# Editing a minibinder against a TrbG/VirB9 family protein

A tyrosine on one of the target's β-strands marks this binding site, offering both an aromatic ring and backbone groups free for hydrogen bonding. The target is a TrbG/VirB9 family P-type conjugative transfer protein from Hyphomicrobiales, possibly a single domain of it, and the binder has 94 residues. All structures and effects on binding described here are computed predictions, not measurements.

Target sequence: MPGAGVPAEQLSFAYSVSGSAGWRPTRVYSDGQKTYIQFPRSISGQDAPVLFVVSGGQNRIVNYRMKSNMMVVDYNIDRAVLVSGVGWKQQKVTISKGGR

Starting binder: VEYRADDDDDGGVTFAYQTDRQPAILRVPIISLGEEIVVVIQAFAPDEIDDPDEIRQIMDAGKEALRRYLAERGIDPAALADRRWHLQVAYRED

The predicted pose of the binder on its target:
């Protein structure tokens, strides 16, 4: 991200990504209102994973927008699970915000 | 019932569907999250899907497609009777 001289909008990159998948996000960040999940450029839009937002110990399904290889979510995510594939060959990646 | 899968049999359905408003690709995975089984109908469409009739069309199509898929494999779809069905819309913007 740009350094000194950046306007008051600040991005948080304090996310950890766990799980093994070829589509594993390369970058996750938030502007405090939305969460941006960047995937490898090889990801197909039709193969975008199912997104679960974890809140209060429960999994919630939310919609998202795909802008090229960027998933844009209208939530400030603390914890999420991404699932791709159908049936028993599913791959899962977990996204967690660091800190408190 | 004994199930013999080919290597390319993923245990779910993906298909093209035409709503009254637009084309979509529907993908209906069965997802395990720890001990929980979740059934999701994913709809990939060029425009928003927020019309209740369009949502109902997609939900009905996804449910029927998965029920047929399970029946063809000898799996009683009643095993999913207690599960909530979820819709997730993935809008595509090129």
């Amino acid at each position: 991200m740009p350094g000194a001289g950046v306007p008051a909008e600040q991005l948080s990159f304090a996310y950890s990504v766990s799980g093994s998948a070829g589509w594993r996000p390369t970058r996750v960040y938030s502007d405090g209102q939305k969460t941006y999940i960047q995937f490898p450029r090889s990801i197909s839009g039709q193969d975008a994973p199912v997104l679960f937002v974890v809140s209060g110990g429960q999994n919630r399904i939310v919609n998202y927008r795909m802008k090229s290889n960027m998933m844009v979510v209208d939530y400030n995510i603390d914890r999420a699970v991404l699932v791709s594939g159908v049936g028993w060959k599913q791959q899962k990646v977990t996204i967690s915000k660091g800190g408190r | 019932v004994e199930y013999r899968a080919d290597d390319d049999d993923d245990g779910g359905v993906t298909f093209a569907y035409q709503t009254d408003r637009q084309p979509a690709i529907l993908r209906v995975p069965i997802i395990s999250l720890g001990e929980e089984i979740v059934v999701v109908i994913q709809a990939f469409a060029p425009d928003e899907i927020d019309d209740p009739d369009e949502i109902r069309q997609i939900m009905d199509a996804g449910k029927e497609a998965l029920r047929r898929y399970l029946a063809e494999r000898g799996i009683d779809p009643a095993a999913l009777a207690d599960r909530r069905w979820h819709l997730q819309v993935a809008y595509r913007e090129d």

In the starting model, the binder's fourth strand pairs with the target backbone at that tyrosine, Tyr64, and at Met66. Its second and third strands cover target Val50, Phe52, Ile61 and Val83. Each step edits the baseline, the best design up to that point, and its edits are carried forward only if they improve the prediction.

## The binder's second strand

Step 1 is Arg27Phe/Glu93Pro. Binder Arg27 hydrogen-bonds to the backbone of target Gln46 and Ala48 and rests against Asp47, while binder Glu93 pairs with the backbone of target Met66. The prediction places the variant level with the baseline. Phe27 finds no lasting partner, and Pro93, which has no amide hydrogen to donate, only grazes Met66. Both sets of original contacts appear dispensable.

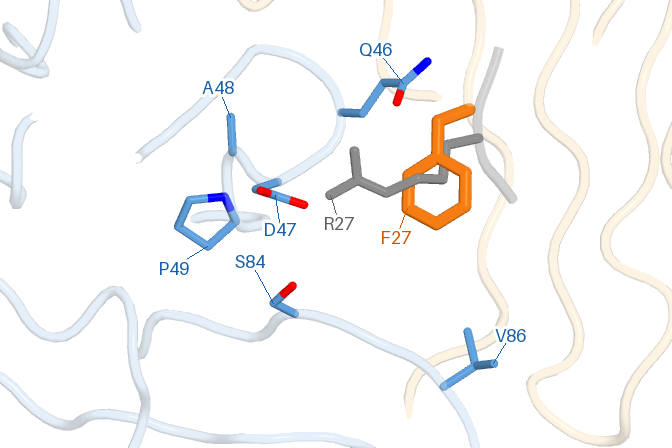
Arg27Phe near target Gln46, Asp47 and Ala48, with the old side chain gray, the new one orange and target residues blue. These views use one predicted model apiece and draw its polar contacts as dashes; the text follows the consensus of the predictions, so the two can differ.

Step 2, Ile31Leu, alters a second-strand residue seated on target Val50, Phe52 and Val83. The edit leaves predicted binding essentially as it was. Leu31 keeps Val50 and Phe52 but gives up Val83, suggesting that this nonpolar patch accepts some variation in side-chain shape.

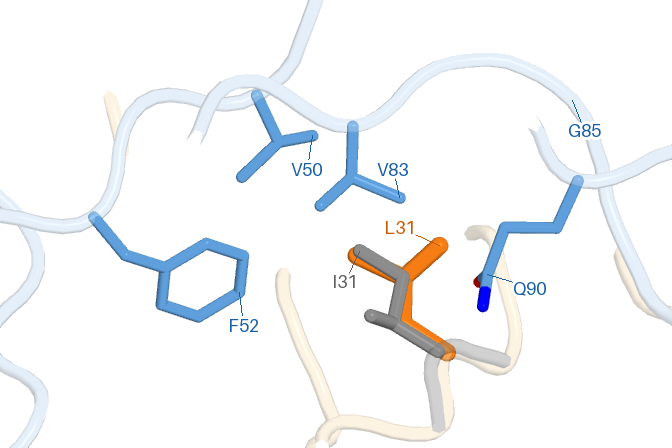
Ile31Leu beside target Val50, Phe52 and Val83.

Step 3, Arg27Tyr, changes only the arginine that meets the target's Gln46–Ala48 loop. This binder is expected to bind about as strongly as the baseline. Despite its hydroxyl, Tyr27 forms no persistent contact, so the arginine's hydrogen bonds probably contribute little.

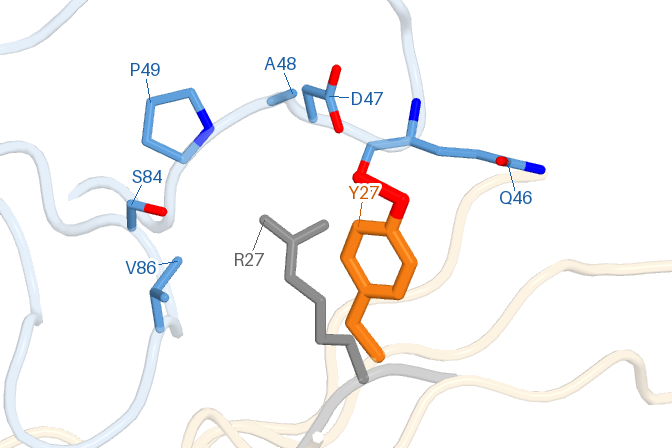
Arg27Tyr alongside target Gln46, Asp47 and Ala48.

Step 4 is Ile31Lys/Tyr91Asn. Binder Ile31 covers the target's nonpolar patch, and binder Tyr91 pairs with the backbone of target Tyr64 and Met66 while leaning on Arg65. The pair seems to hurt predicted binding. The complex cannot be modelled reliably, leaving the new contacts unknown. Placing a charge against target Val50 and Phe52 is a plausible cost, although Asn91 may also contribute.

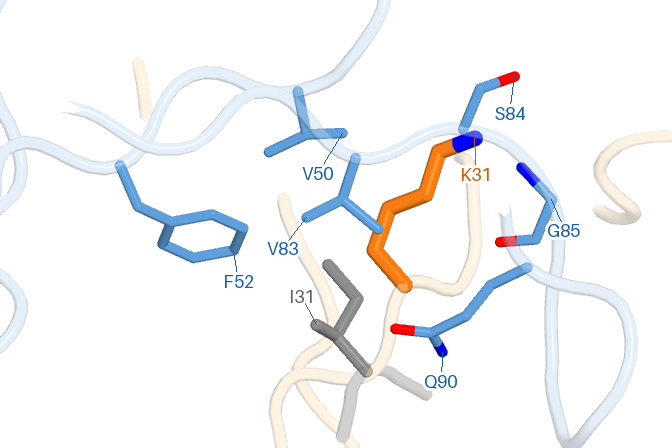
Ile31Lys with target Val50, Phe52 and Val83.

Step 5, Pro29Arg, replaces a second-strand proline that only brushes target Val50 and Gly85. The prediction places it above the baseline, and the edit is kept. Arg29 makes glancing contact with target Ala48, Val50, Val83, Ser84 and Gly85. Elsewhere, binder Glu93 gains a salt bridge to target Arg65, and binder Asp7 loses a hydrogen bond to target Lys89. These contacts do not clearly explain the gain; removing proline may let the strand adopt a more regular backbone.

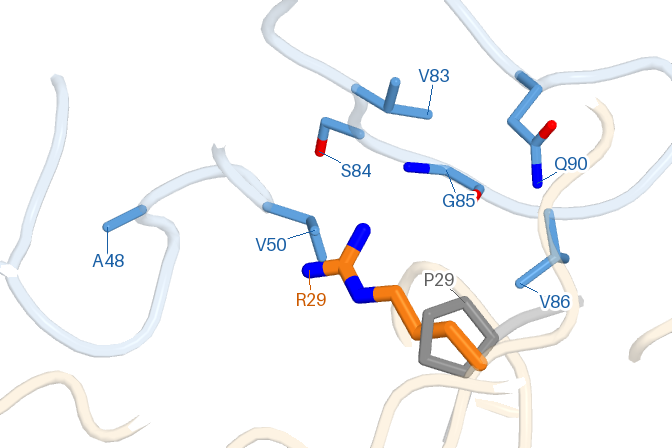
Pro29Arg among target Ala48, Val50, Val83, Ser84 and Gly85.

Step 6 is Ile31Ser. In the new baseline, binder Ile31 touches target Gln90 as well as Val50, Phe52 and Val83. The edit reduces predicted binding. Ser31 scarcely reaches the patch, and hydrogen bonds disappear from binder Ile30 to target Gln90, Ser32 to target Lys92, and Gln42 to target Pro49. Since leucine is tolerated here, the likely requirement is nonpolar bulk, which may also hold the neighboring backbone in place.

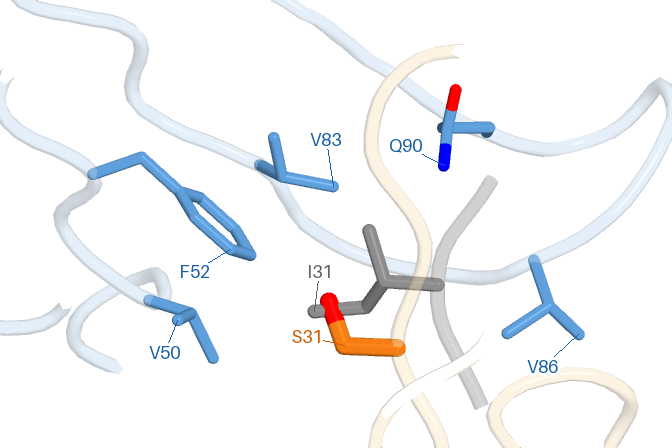
Ile31Ser facing target Val50, Phe52, Val83 and Gln90.

## The rim and the fourth strand

Step 7 is Tyr3Val/Glu93Thr. Binder Tyr3 lies in a loop with no regular target partner, whereas Glu93 now forms salt bridges with target Arg65 and Lys67 and pairs with Met66. The variant is expected to bind as well as the baseline. Val3 stays out of contact, and Thr93 retains only the backbone pairing. The salt bridges may be worth little because water competes effectively for charges at an interface rim.

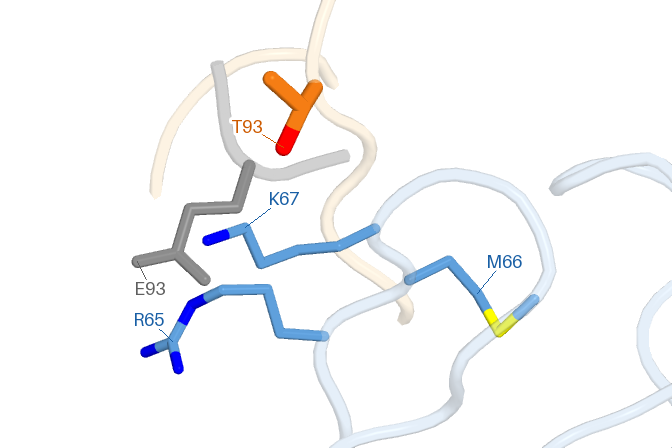
Glu93Thr next to target Arg65, Met66 and Lys67.

Step 8 is Arg27Met/Phe44Ile. Binder Arg27 bonds to the backbone of target Gln46, and third-strand Phe44 lies against target Gly45 and Gln46. The pair seems neutral in the prediction. Met27 rests on target Asp47 and Ile44 on Ala48, while binder Arg29 gains a hydrogen bond to the Ala48 backbone. This loop apparently accepts an aliphatic side chain in place of the aromatic ring.

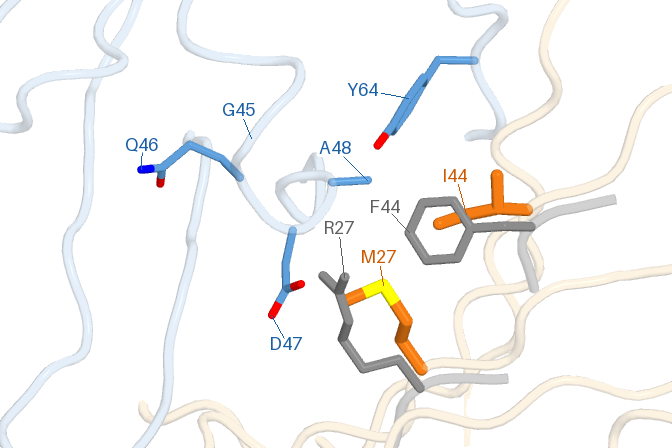
Phe44Ile and Arg27Met around target Gly45, Gln46, Asp47 and Ala48.

Step 9, Glu2Asn/Asp6Trp, changes two binder loop residues, neither consistently touching the target. The variant comes out level with the baseline in predicted binding. Asn2 remains free and Trp6 just skims target Gln46. A large ring probably offers little without a surface to bury it against.

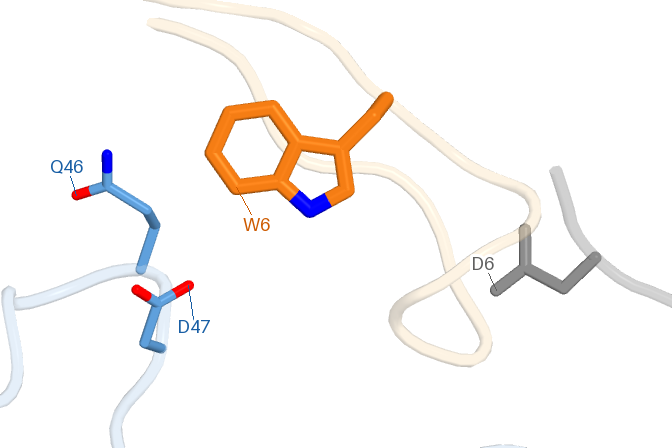
Asp6Trp near target Gln46 and Asp47, with the old binder superimposed on the new pose.

Step 10 is Leu33Val/Gln88Leu. Binder Leu33, in a loop, contacts target Phe52 and Asn59. Fourth-strand Gln88 nestles among target Val50, Leu51, Ile61 and Tyr64 and hydrogen-bonds to the backbone of Leu51 and Val62. Together the edits sharply reduce predicted binding, and no dependable arrangement of the complex emerges. Leucine cannot reproduce the glutamine's side-chain hydrogen bonds, which could leave target backbone groups buried without partners. The shorter Val33 could also uncover Phe52, and the two effects cannot be separated.

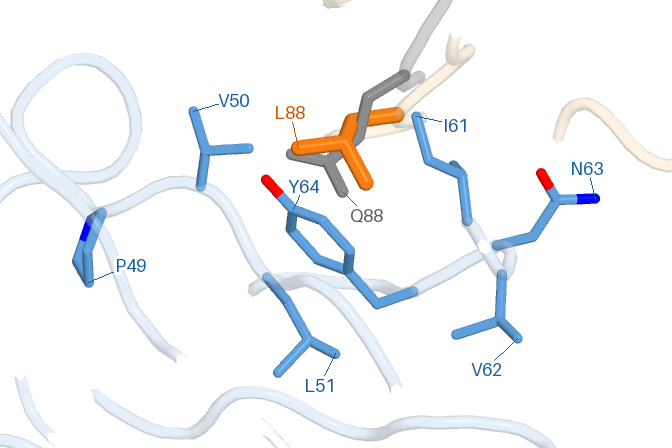
Gln88Leu surrounded by target Val50, Leu51, Ile61, Val62 and Tyr64.

Step 11 is Arg4Gln/Gly11Tyr, both in the binder's N-terminal loop. Arg4 has no stable partner, and Gly11 lightly touches target Val86. This binder is expected to match the baseline. Gln4 remains unengaged, and Tyr11 is still only in marginal contact with Val86, so the added ring apparently buries little.

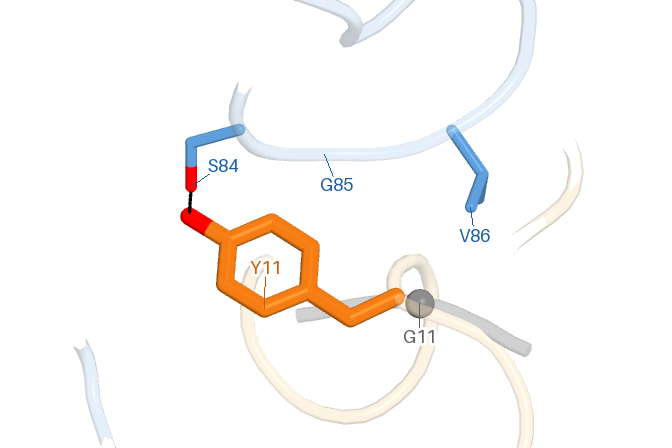
Gly11Tyr beside target Ser84, Gly85 and Val86.

## Along the paired strands

Step 12 is Val89Ile/Ala90Val, in the fourth strand. Binder Val89 lies against target Asn63 and makes backbone hydrogen bonds with Asn63 and Tyr64, while Ala90 sits against Tyr64. The pair seems to help predicted binding, and both edits enter the baseline. Ile89 and Val90 keep the same partners, while binder Phe44 moves from target Gly45 and Gln46 to Ala48. The larger β-branched side chains may fill the space better and favor the extended backbone needed for pairing, but neither can be credited alone.

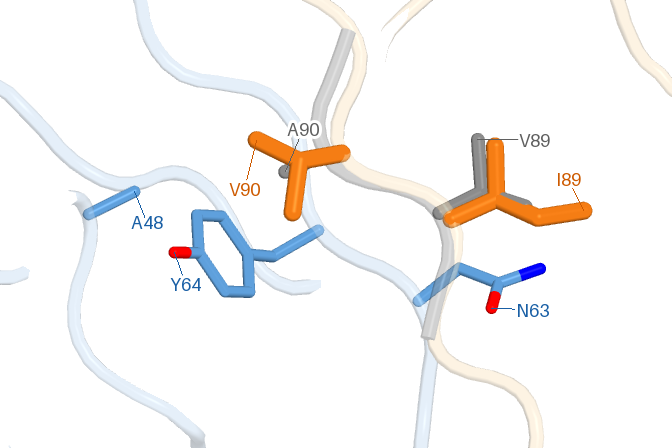
Val89Ile and Ala90Val with target Ala48, Asn63 and Tyr64.

Step 13 is Ser32Asp/His86Leu. Binder Ser32, in the second strand, makes a backbone hydrogen bond to target Lys92, and fourth-strand His86 rests on target Ile61. The prediction places the variant above the baseline, so both edits are carried forward. Asp32 and Leu86 preserve those contacts, and binder Arg84 gains a hydrogen bond to the backbone of target Asn59. Leucine plausibly suits the nonpolar Ile61 better than histidine does. Aspartate might also benefit from the nearby lysine, although no salt bridge appears and the contributions remain unresolved.

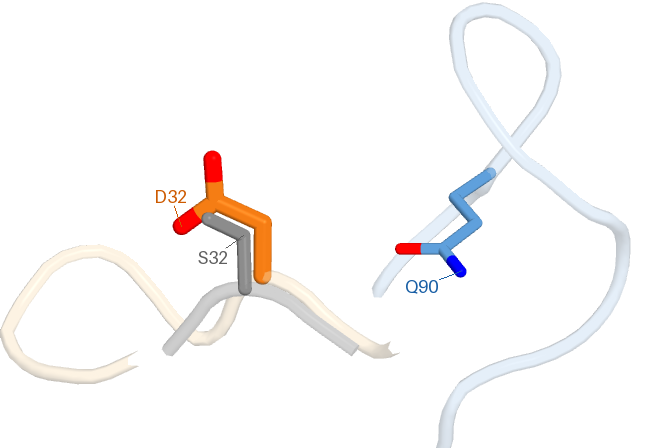
Ser32Asp near target Gln90.

Step 14 is Asp9Glu/Tyr91Gln. Binder Asp9 grazes target Val86, and Tyr91 pairs with target Tyr64 and Met66 while contacting Arg65. The edits leave predicted binding about where it was. Glu9 brushes target Lys89, and Gln91 keeps all of the tyrosine's contacts. Position 91 thus seems not to need a ring, though the effect of the shorter asparagine in step 4 remains uncertain.

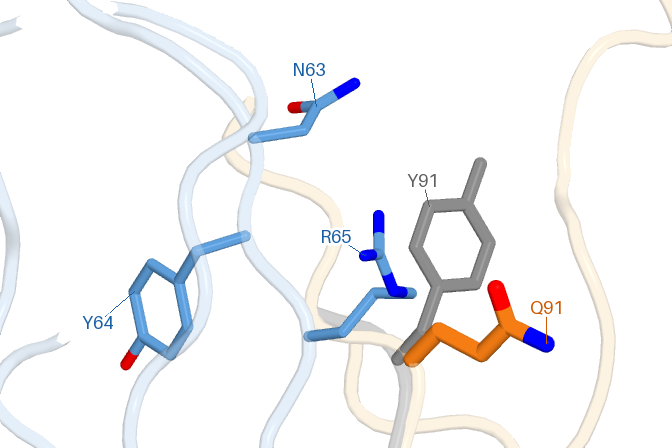
Tyr91Gln alongside target Asn63, Tyr64 and Arg65.

Step 15 is Phe44Asp/Glu93Leu. Binder Phe44 rests on target Ala48, while Glu93 touches target Arg65 and Lys67, forms a salt bridge with the former and pairs with Met66. This binder is expected to bind far more weakly than the baseline. Asp44 loses hold of the target, whereas Leu93 keeps the pairing and touches Arg65 without a salt bridge. Because proline and threonine are tolerated at 93, suspicion falls on Asp44, which removes nonpolar surface and brings negative charge toward the loop carrying target Asp47. Neither edit is tested alone.

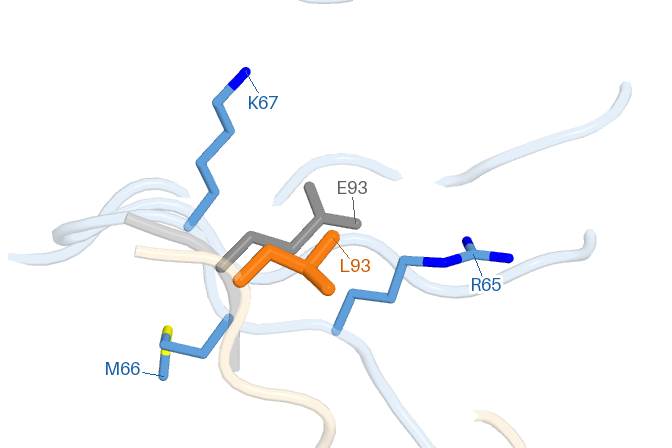
Glu93Leu against target Arg65, Met66 and Lys67.

## The Asp47 loop and the periphery

Step 16, Arg27Lys, replaces a binder arginine now bonded to the backbone of target Ala48. The edit seems neutral for predicted binding. Lys27 lies against target Asp47 and forms a salt bridge with it. As with the uncharged replacements here, a different set of contacts makes little apparent difference.

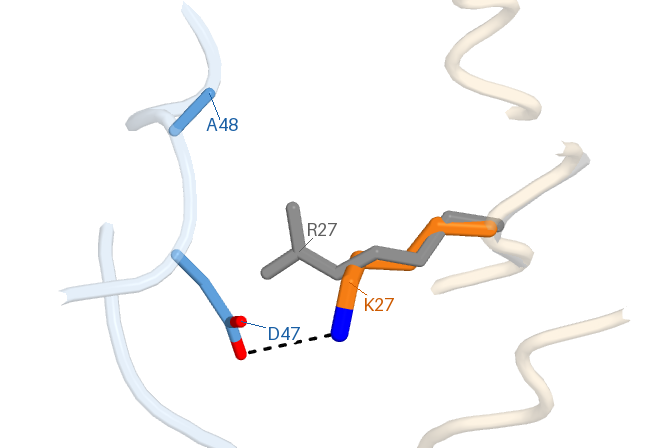
Arg27Lys next to target Asp47 and Ala48.

Step 17 is Gln42Asp/Glu93Asp. Third-strand Gln42 hydrogen-bonds to the backbone of target Pro49 and contacts Val50, and binder Glu93 engages target Arg65, Met66 and Lys67. The prediction places the variant below the baseline. Asp42 sits close to the like-charged target Asp47, while Asp93 keeps Met66 and Lys67 but loses the Arg65 salt bridge. The binder shifts, and its Ile31 leaves target Val50 and Phe52. Repulsion and the lost hydrogen bond at 42 are the likelier causes, given the tolerance seen at 93, though the edits are not separated.

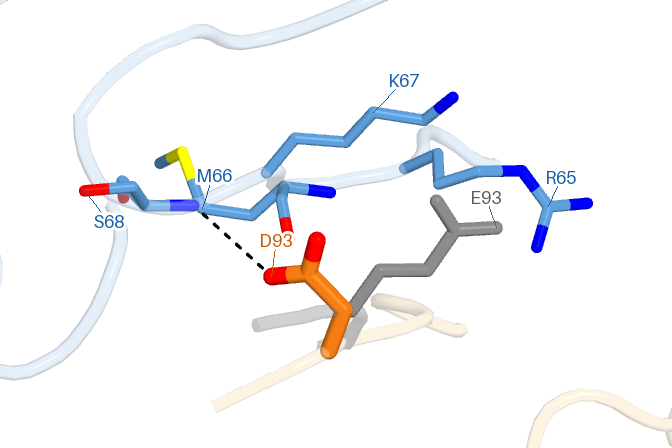
Glu93Asp with target Arg65, Met66, Lys67 and Ser68.

Step 18 is Asp9Glu/Arg27Lys. Binder Asp9 skims target Val86, and Arg27 bonds to the backbone of target Ala48. The combination leaves predicted binding essentially unchanged. Glu9 has no lasting contact, while Lys27 bonds to the backbone of target Gln46 and again forms a salt bridge with Asp47. This agrees with the neutral results for each edit in steps 14 and 16.

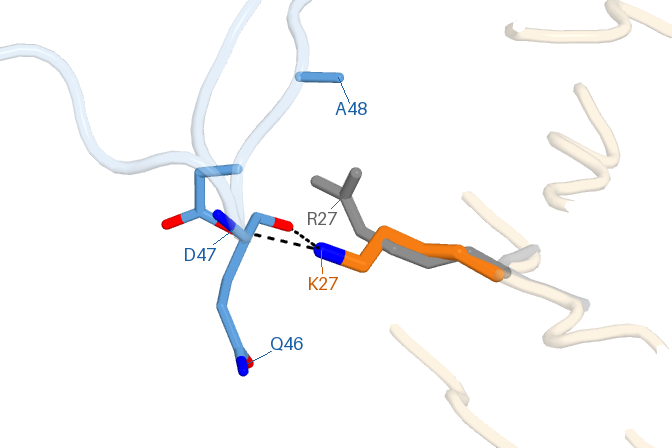
Arg27Lys beside target Gln46, Asp47 and Ala48.

Step 19 is Pro23Ser/Glu72Ala, in the binder's second strand and first helix, respectively. Neither original residue has a persistent target contact. The variant is expected to bind as strongly as the baseline. Ser23 and Ala72 likewise stay clear of the target, which probably explains the lack of effect.

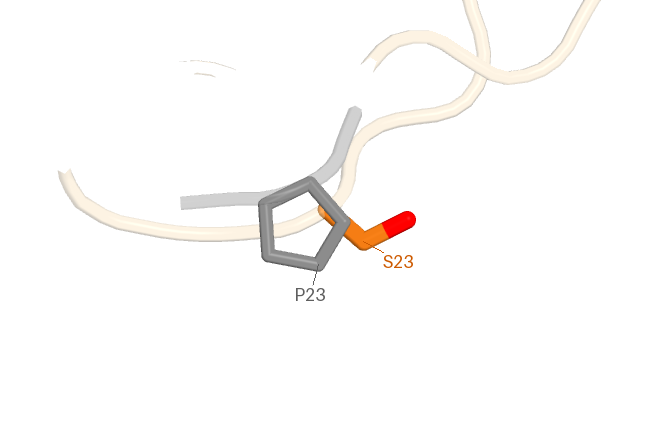
Pro23Ser, with no target residue close enough to be drawn.

## The interface as a whole

The best design is the baseline reached at step 13, carrying Pro29Arg/Ser32Asp/His86Leu/Val89Ile/Ala90Val. It is predicted to bind far better than the starting design, and its interface is modelled with confidence.

Final binder: VEYRADDDDDGGVTFAYQTDRQPAILRVRIIDLGEEIVVVIQAFAPDEIDDPDEIRQIMDAGKEALRRYLAERGIDPAALADRRWLLQIVYRED

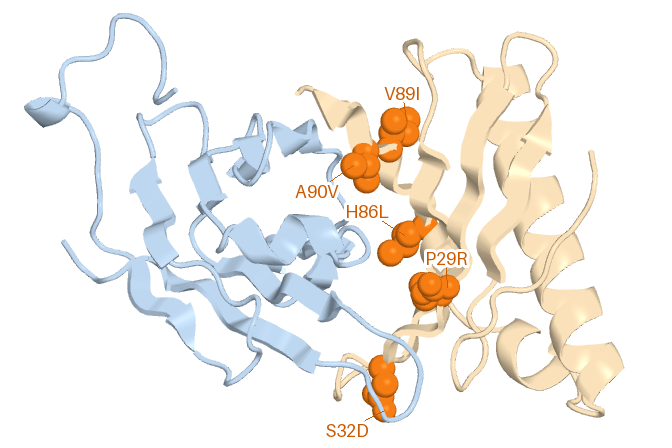
The final complex, with the target pale blue, the binder pale orange and side chains that differ from the start shown as orange spheres.

The predictions favor a binder that pairs with the target's Asn63–Met66 backbone and covers the adjoining nonpolar surface. Binder position 31 needs a bulky aliphatic side chain, isoleucine or leucine, over target Val50 and Phe52. Leu86 against target Ile61, accompanied by Asp32, and the Ile89/Val90 pair against target Asn63 and Tyr64 are favored as combinations. Arginine is preferred to proline at 29. Gln88 and Gln42, which hydrogen-bond to the target backbone, are best retained, along with Leu33 and a nonpolar residue at 44, although that evidence comes from paired edits.

The predictions disfavor small polar or charged residues at 31, aspartate at 42 or 44 near the target's Asp47 loop, and the Leu33Val/Gln88Leu combination. Binder position 27 and the tested N-terminal positions tolerate varied side chains, and salt bridges from 27 or 93 bring no clear predicted benefit.